Scientist: What surface of the target does the binder cover?

Colleague: A short helix, the strand beside it, and parts of nearby loops and another helix, mixing hydrophobic and charged side chains. The target is subunit IIB of a PTS ascorbate transporter from Agrococcus, possibly just one domain of it. Every structure and outcome here is computed, with no measured affinity behind it.

Scientist: The target sequence is: MRIVTVCGAGVGTSAILATTVRRALARLDVEAEVAASSTDDVARDAADAQLVLTTPEWFTRVRAEAGTAHVAVVDRIMDLEAVTSVLEREL

The starting antibody Fv, numbered sequentially along each chain, is: VH: EVQLVESGAEVVKPGASVKMSCKASGYTFTSFYMHWIKQTPGQGLEWIGAIYPRSGRTSYTQKFKVKATLTSDKSSSTAYMQLSSLTSEDSAVYFCARDPEYGSEQTIYWGQGTSVTVSS VL: DIVMTQSPASLTVSLGQRATISCRASKSIRYGNVNEIHWYQQRPGQPPKLLIYLSKYLASGVPARFNGSGSGTDFTLNIHPVEEEDAATYYCQHIYNTPYTFGSGTKLEIK

Here is the predicted structure of the unmutated complex.
Amino acid sequence: MRIVTVCGAGVGTSAILATTVRRALARLDVEAEVAASSTDDVARDAADAQLVLTTPEWFTRVRAEAGTAHVAVVDRIMDLEAVTSVLEREL
Amino acid sequence: EVQLVESGAEVVKPGASVKMSCKASGYTFTSFYMHWIKQTPGQGLEWIGAIYPRSGRTSYTQKFKVKATLTSDKSSSTAYMQLSSLTSEDSAVYFCARDPEYGSEQTIYWGQGTSVTVSS
Amino acid sequence: DIVMTQSPASLTVSLGQRATISCRASKSIRYGNVNEIHWYQQRPGQPPKLLIYLSKYLASGVPARFNGSGSGTDFTLNIHPVEEEDAATYYCQHIYNTPYTFGSGTKLEIK
Repeated sequence: MRIVTVCGAGVGTSAILATTVRRALARLDVEAEVAASSTDDVARDAADAQLVLTTPEWFTRVRAEAGTAHVAVVDRIMDLEAVTSVLEREL
Repeated sequence: EVQLVESGAEVVKPGASVKMSCKASGYTFTSFYMHWIKQTPGQGLEWIGAIYPRSGRTSYTQKFKVKATLTSDKSSSTAYMQLSSLTSEDSAVYFCARDPEYGSEQTIYWGQGTSVTVSS
Repeated sequence: DIVMTQSPASLTVSLGQRATISCRASKSIRYGNVNEIHWYQQRPGQPPKLLIYLSKYLASGVPARFNGSGSGTDFTLNIHPVEEEDAATYYCQHIYNTPYTFGSGTKLEIK
């Protein structure tokens, strides 16, 4: 299973979200590869992903470019509880 | 600053064609869909279609597929819409609108509209 | 095509009160945990302006007295407290799939 995070034009904020996702996956006892990407690279980086996590402000762009991956939104990239809840519902 | 500047008002006869323009500035023209919307008095807003300038890919509402042709010119950062075989039903204000840039500003940028009057 | 049914067609609200505008989609416009509907304000002689994106998120510069809610097929725009500058026509639009159709509009008047 491969999860991609996208929440910026660069990879900085996407990497912060990726860290939160890895912590949430550990809480859920779920094995997945997590990779940070950007709005410019999401078409490439999510080509083999099952899930792309993004934020509301990037959702429409990311959904258009994520290919067959399911796209879901988290409101706050450092909120472990909220990210865990999204993963439980959208995985 | 993002700006969309549309061409001026048109008064035309039935059966003619018009081609209006939407010149974009303040952003990377090829990175965003450009949408076109028709507004008639009392009828509200109708989505005509969109073009992605990088690829030239278009999508249209079915009723506009024959009526409207969307093109763009990357070198001048300008989107175009041509309306053919005009009738009084085509009298409207036509807007171009750019997809939101999702980052520091969460908004849609609109042109000021091109008024088309089809007069017999 | 997804039809957006908007109500009421017009309403008059006293300054400081609540305005409630409804929009119903002919089929679900929910994708995962996101509802793909936008709300616009249009003042006379101006282009539309984005107010709310994806059902509930405020666009840039939009005051918190605007609130969007709903899920699936039923959506609401609330304005509270209503101010003089809110006299305008309001539109919903889905962006679930093409064509991205609009509701018929709601004219808000302040008395």

How does it sit?

Colleague: VL makes most of the contacts. Its CDR-L1 lies along the target's strand from Val71 to Val73 and reaches Phe59 and Arg63 on the helix, while CDR-L2 meets Pro56, Phe59 and Asp75. From VH, CDR-H3 covers target Glu57, Trp58, Thr60 and Arg61. This design is our first reference, and any mutant that outranks the reference replaces it.

Scientist: What happens with VL Y57H and VL Y96F together?

Colleague: That mutant ranks far worse, and the prediction cannot place it reliably. In the reference, VL Tyr57 in CDR-L2 rests on target Pro56 and hydrogen-bonds to Asp75, whereas VL Tyr96 in CDR-L3 only grazes Arg63. The shorter histidine may fail to reach the aspartate, but the two mutations cannot be separated here.

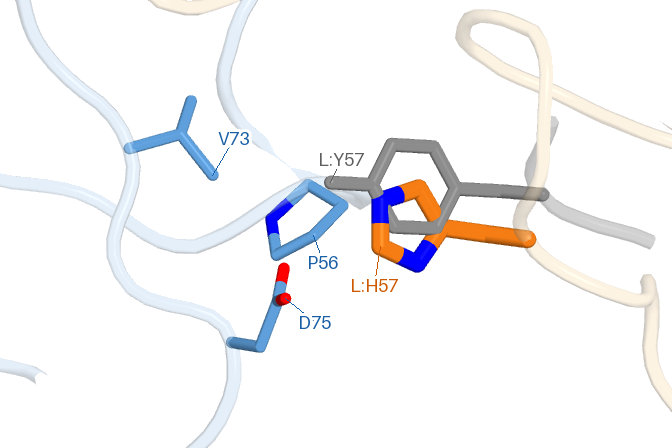
VL Y57H near target Pro56, Val73 and Asp75, with the old side chain gray, the new one orange and target residues blue. Dashes in these pictures mark polar contacts in a single prediction; some don't hold up in repeat predictions, and the text doesn't count them.

Scientist: What about VL Y31L, in CDR-L1?

Colleague: It ranks far worse, with no dependable binding mode. VL Tyr31 lies against target Phe59, Arg63 and Val71 and hydrogen-bonds to the Val71 backbone. Leucine is hydrophobic too, but it presumably lacks the reach, flat ring and hydroxyl needed to span helix and strand.

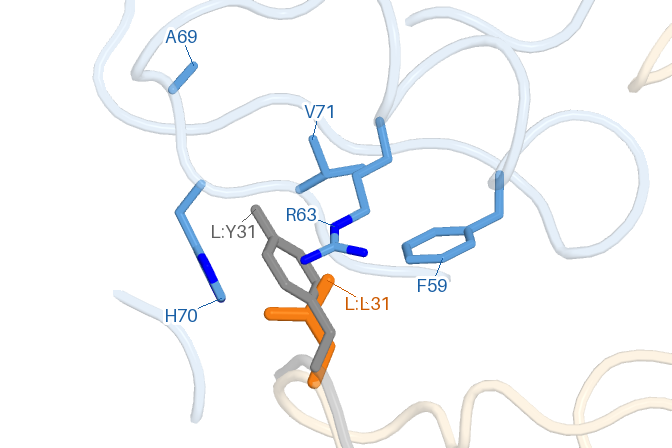
VL Y31L laid onto the reference pose, near target Phe59, Arg63 and Val71.

Scientist: And VL Y96N?

Colleague: The ranking is about the same, so the reference stays. Where the tyrosine brushes target Arg63, the asparagine mutant makes a hydrogen bond to it through its own backbone. That bond needs no particular side chain, and the ring seems dispensable.

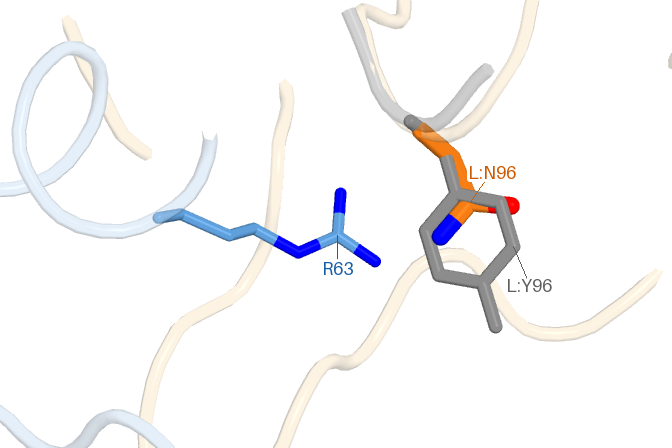
VL Y96N beside target Arg63.

Scientist: How do VH E101T and VH Y102P fare in CDR-H3?

Colleague: The pair ranks better and becomes the reference. Neither residue at VH position 101 holds a steady contact. VH Pro102 keeps the tyrosine's packing on target Trp58 and Arg61 but gives up Thr60. Meanwhile, VH Gly103 gains a backbone-to-backbone hydrogen bond with target Glu57, and VL Tyr53 loses touch with that glutamate. Proline may hold the loop in a shape that suits the new bond, or removing a negative charge near Glu57 may help. The credit belongs to the pair.

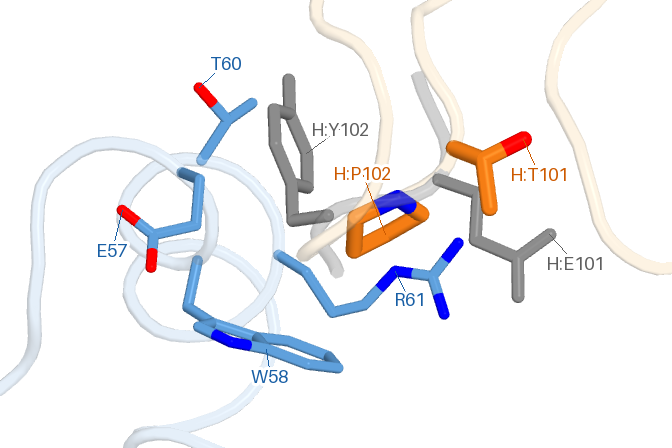
VH Y102P and VH E101T near target Glu57, Trp58, Thr60 and Arg61.

Scientist: What does a proline do in CDR-L1, with VL V34P?

Colleague: This one ranks far worse. Like the valine, it sits against target Phe59 and Val73, and VL Arg30 even gains a salt bridge with Glu90. However, VL Tyr31 loses its hydrogen bond to the target's Val71 backbone. I infer that proline's constrained backbone shifts the loop against the strand.

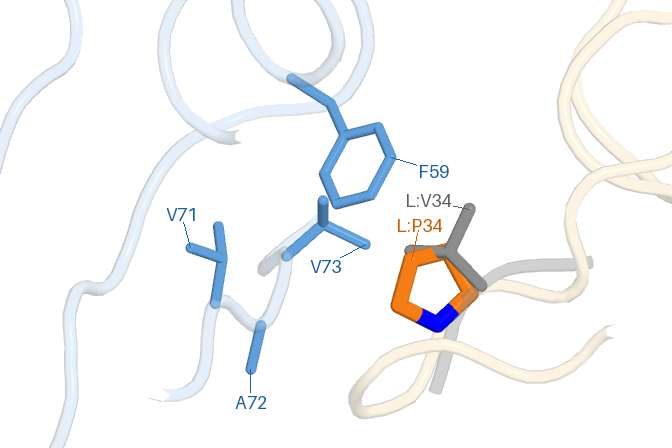
VL V34P near target Phe59, Val71, Ala72 and Val73.

Scientist: And its neighbor, with VL N33I?

Colleague: Far worse is how it ranks, and no convincing complex emerges. VL Asn33 lies against target Ala72 and hydrogen-bonds to the Val73 backbone. An exposed strand edge offers polar groups that an amide can pair with, and isoleucine would probably cover them without satisfying them.

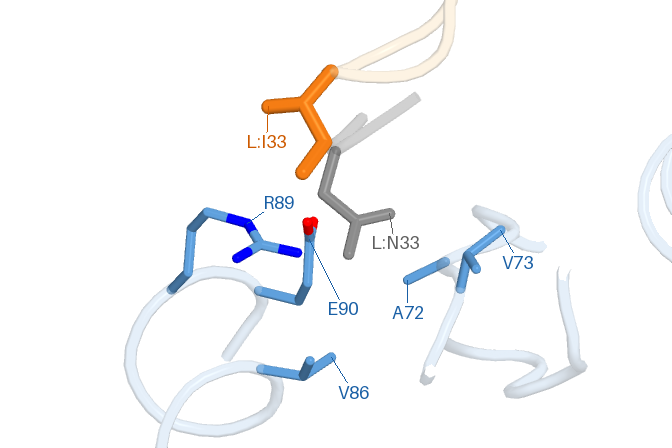
VL N33I near target Ala72, Val73 and Glu90.

Scientist: Suppose we combine VL V34Y and VL Y96E?

Colleague: The combination ranks far worse, and its placement is uncertain. VL Val34 fits against target Phe59 and Val73, where tyrosine may be too bulky. VL Tyr96 has a backbone hydrogen bond to Arg63 in the current reference, and a glutamate might seem a natural partner for that arginine, but its separate effect is unknown.

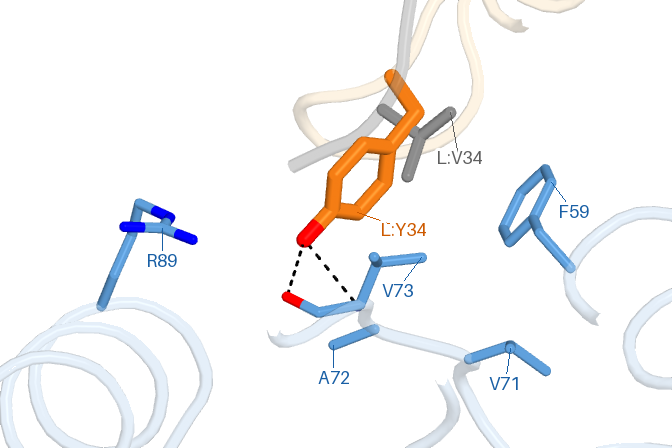
VL V34Y near target Phe59, Val71, Ala72 and Val73.

Scientist: What comes of VL Y31R with VL L54Y?

Colleague: They rank far worse, leaving no trustworthy pose. VL Tyr31 and VL Leu54, in CDR-L2, both contact target Phe59 in the reference. Arginine would bring a positive charge beside target Arg63, and tyrosine could crowd the phenylalanine. Either might be responsible.

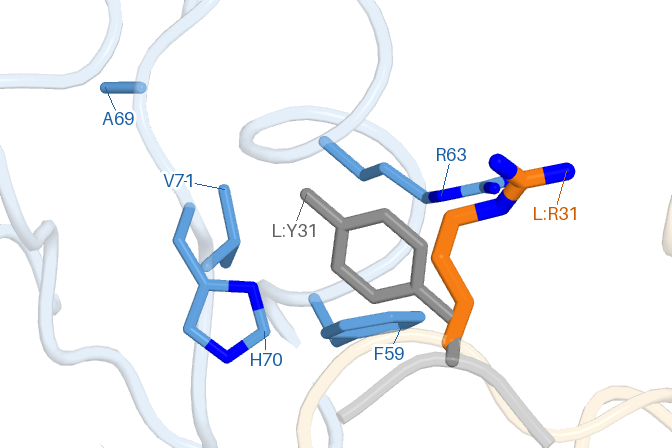
VL Y31R laid onto the reference pose, near target Phe59, Arg63 and Val71.

Scientist: How about VH S31I with VL G32L?

Colleague: That mutant ranks worse. VH position 31, in CDR-H1, only skims target Arg61 with either side chain. VL Leu32 presses on target His70, Val71 and Glu90, whereas the glycine has only faint contact with His70 and Glu90. The added packing brings no net gain, perhaps because leucine covers polar groups, though the VH mutation may also contribute.

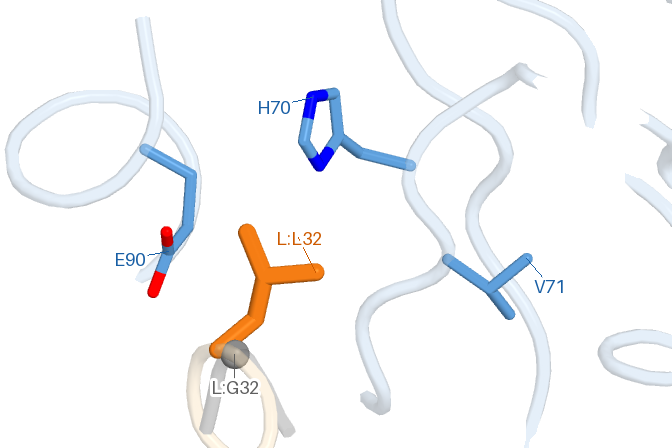
VL G32L near target His70, Val71 and Glu90.

Scientist: And VL G32S alone?

Colleague: It ranks better, so we carry it forward in the reference. In place of glycine's glancing contacts, VL Ser32 hydrogen-bonds to target His70, Glu90 and the backbone of Val71. A hydroxyl can both donate and accept hydrogen bonds, and serine appears small enough to do so without displacing the loop.

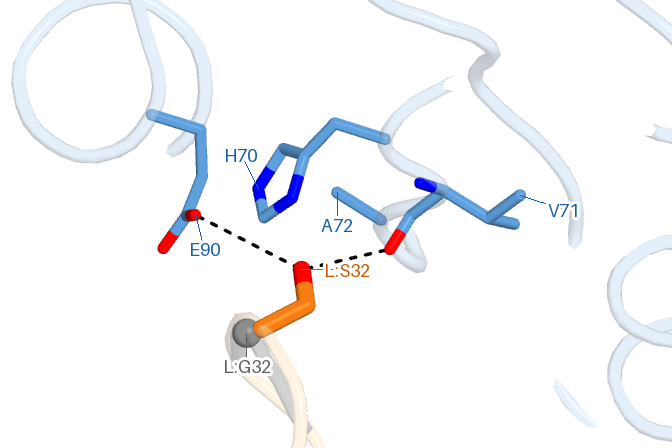
VL G32S near target His70, Val71, Ala72 and Glu90.

Scientist: What does the framework mutation VL Y53H do?

Colleague: It ranks far worse. Histidine rests on target Pro56 just as tyrosine does. VH Ser31 also gains a backbone hydrogen bond to target Arg61, and VL Asn33 gains packing on Val73, so the contacts do not explain the drop.

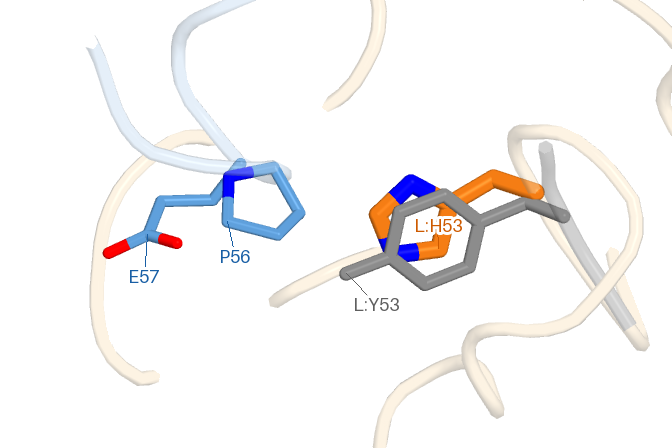
VL Y53H near target Pro56 and Glu57.

Scientist: And VH S55T, in CDR-H2?

Colleague: Its rank is essentially unchanged, and we keep the serine. Neither side chain makes lasting contact with the target, so an extra methyl group probably has little to affect.

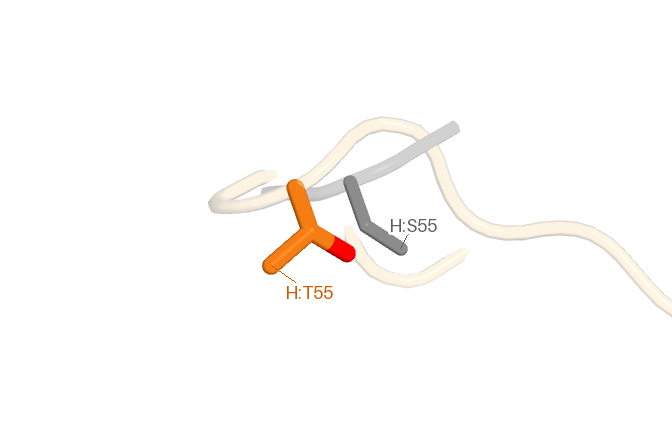
VH S55T, with no target residue close enough to be drawn.

Scientist: Where do VH Q106A and VL I37L land?

Colleague: Together they rank worse. VH Gln106 in CDR-H3 lies against target Glu57, which alanine scarcely reaches, and VH Pro102 loses its packing on Arg61. Some contacts appear: VH Ser31 bonds through its backbone to target Arg61, VL Asn33 meets Val73, and VL Tyr53 meets Glu57. A looser CDR-H3 could explain the result. VL position 37 in CDR-L1 has no steady contact either way, but an indirect effect remains possible.

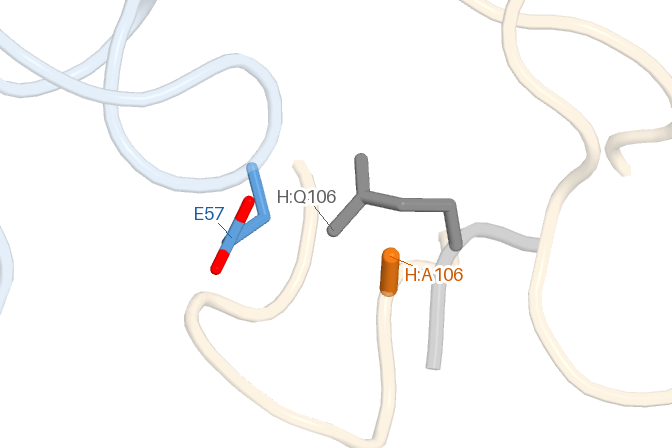
VH Q106A beside target Glu57.

Scientist: What if we make VL S32H?

Colleague: The mutant ranks worse. Histidine keeps a hydrogen bond to target Glu90 and leans on His70, but serine's bonds to His70 and the Val71 backbone are gone. Polarity alone seems insufficient, and the ring is probably too large to take up the hydroxyl's position.

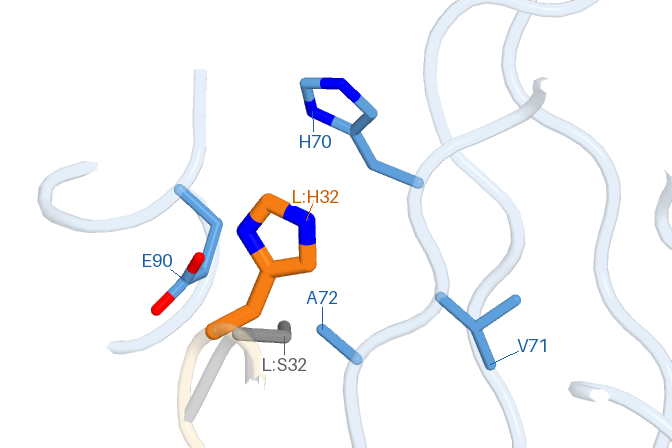
VL S32H near target His70, Val71, Ala72 and Glu90.

Scientist: And VL Y31K?

Colleague: Lysine ranks far worse. It lies against target Arg63, putting two positive charges close together, and loses tyrosine's packing on Phe59 and Val71 along with the hydrogen bond to the strand. Repulsion may contribute, but uncharged leucine also ranks far worse, so the shared cause is more likely the missing ring and hydroxyl.

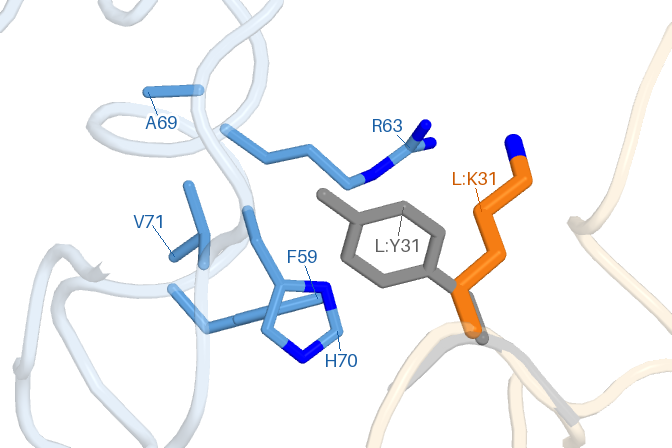
VL Y31K near target Phe59, Arg63 and Val71.

Scientist: How does VH P102E do with VL V34L?

Colleague: The two rank far worse, with no reliable docking. VH Pro102 sits on target Trp58 and Arg61, and glutamate would add flexibility and a negative charge near Glu57. Leucine may fit less well than VL Val34 against target Phe59 and Val73. Neither mutation can be singled out.

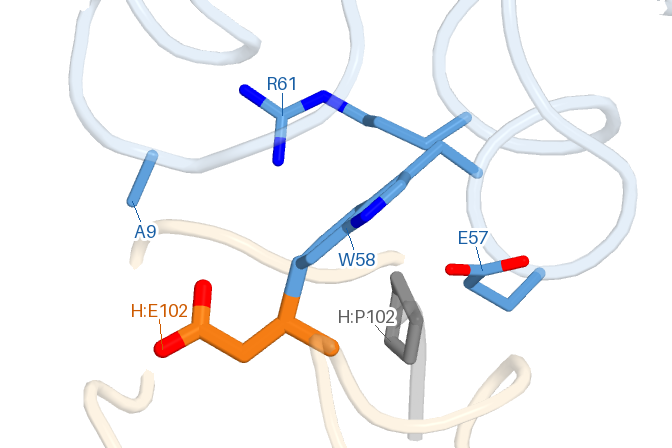
VH P102E near target Glu57, Trp58 and Arg61.

Scientist: What about VL S32G and VL L54G?

Colleague: That mutant ranks far worse and has no well-defined pose. The glycines remove the side chains with which VL Ser32 bonds to target His70 and Glu90 and VL Leu54 covers Phe59. The previous reference has VL Gly32 and still docks, and this mutant differs from it only by L54G. That points to the leucine as important, probably for its hydrophobic contact.

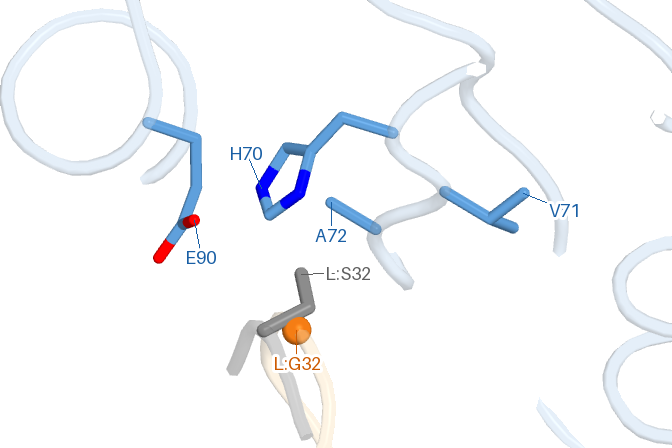
VL S32G laid onto the reference pose, near target His70, Val71, Ala72 and Glu90.

Scientist: And VL R30L, in CDR-L1?

Colleague: It ranks far worse. VL Arg30 only grazes target Glu90, and leucine makes no steady contact, yet the interface rearranges. VH Ser31 gains hydrogen bonds to target Asp40 and Arg61, and VH Arg54 gains one to the Asp40 backbone. At the same time, VH Pro102 leaves target Arg61, VH Gly103 loses its bond with Glu57, and VL Asn33 leaves Ala72. The arginine may help orient the binder through attraction to Glu90 or by shaping its loop, though so light a contact makes this tentative.

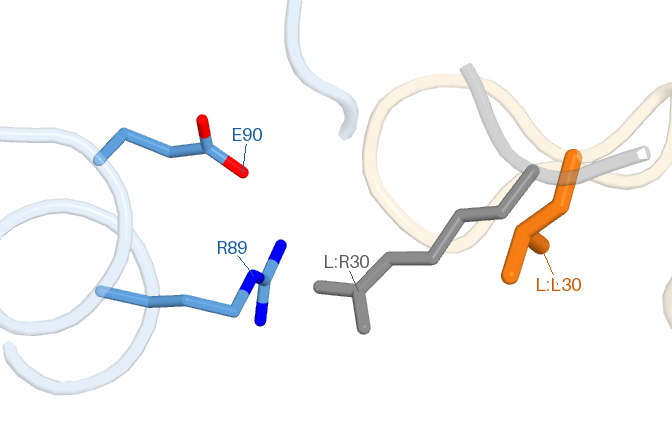
VL R30L near target Arg89 and Glu90.

Scientist: Which design comes out best overall?

Colleague: The one carrying VH E101T, VH Y102P and VL G32S. It ranks far better than the start, although its predicted interface is only moderately confident.

Its sequence is: VH: EVQLVESGAEVVKPGASVKMSCKASGYTFTSFYMHWIKQTPGQGLEWIGAIYPRSGRTSYTQKFKVKATLTSDKSSSTAYMQLSSLTSEDSAVYFCARDPTPGSEQTIYWGQGTSVTVSS VL: DIVMTQSPASLTVSLGQRATISCRASKSIRYSNVNEIHWYQQRPGQPPKLLIYLSKYLASGVPARFNGSGSGTDFTLNIHPVEEEDAATYYCQHIYNTPYTFGSGTKLEIK

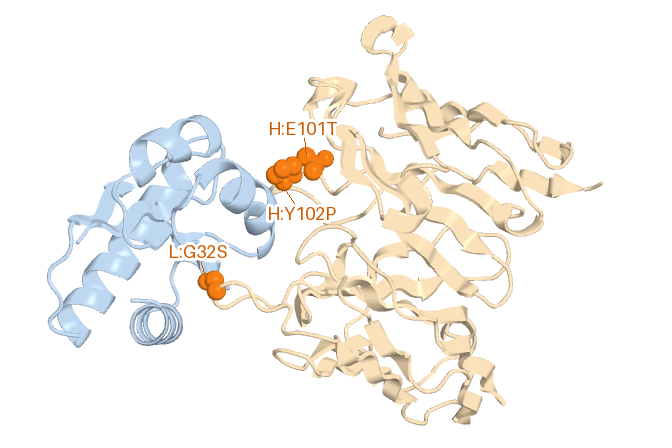
The whole final complex, with the target pale blue, the binder pale orange and side chains that differ from the start as orange spheres.

Scientist: So what does this target want from a binder?

Colleague: The predictions favor a CDR-L1 that hydrogen-bonds to the target's strand while covering Phe59. That means tyrosine at VL 31, a small hydroxyl at VL 32 for His70, Val71 and Glu90, an amide at VL 33 for the Val73 backbone, and a compact hydrophobic valine at VL 34. Around these, they favor keeping VL Arg30, Tyr53 and Leu54. The best design also retains VL Glu36 in a salt bridge with target Arg63, which no mutant probes, and VL Tyr57 bonded to Asp75.

In VH, they favor Thr101 and Pro102 together, with the proline on target Trp58 and Arg61, and Gly103 and Gln106 meeting Glu57. VH 55 and VL 96 each tolerate a substitution without gain. The things to avoid are a positive charge beside target Arg63, hydrophobic or bulky replacements for the polar residues along the strand, proline at VL 34, and stripping side chains from around target Phe59. Extra contacts elsewhere do not make up for disturbing this core in the predicted binding.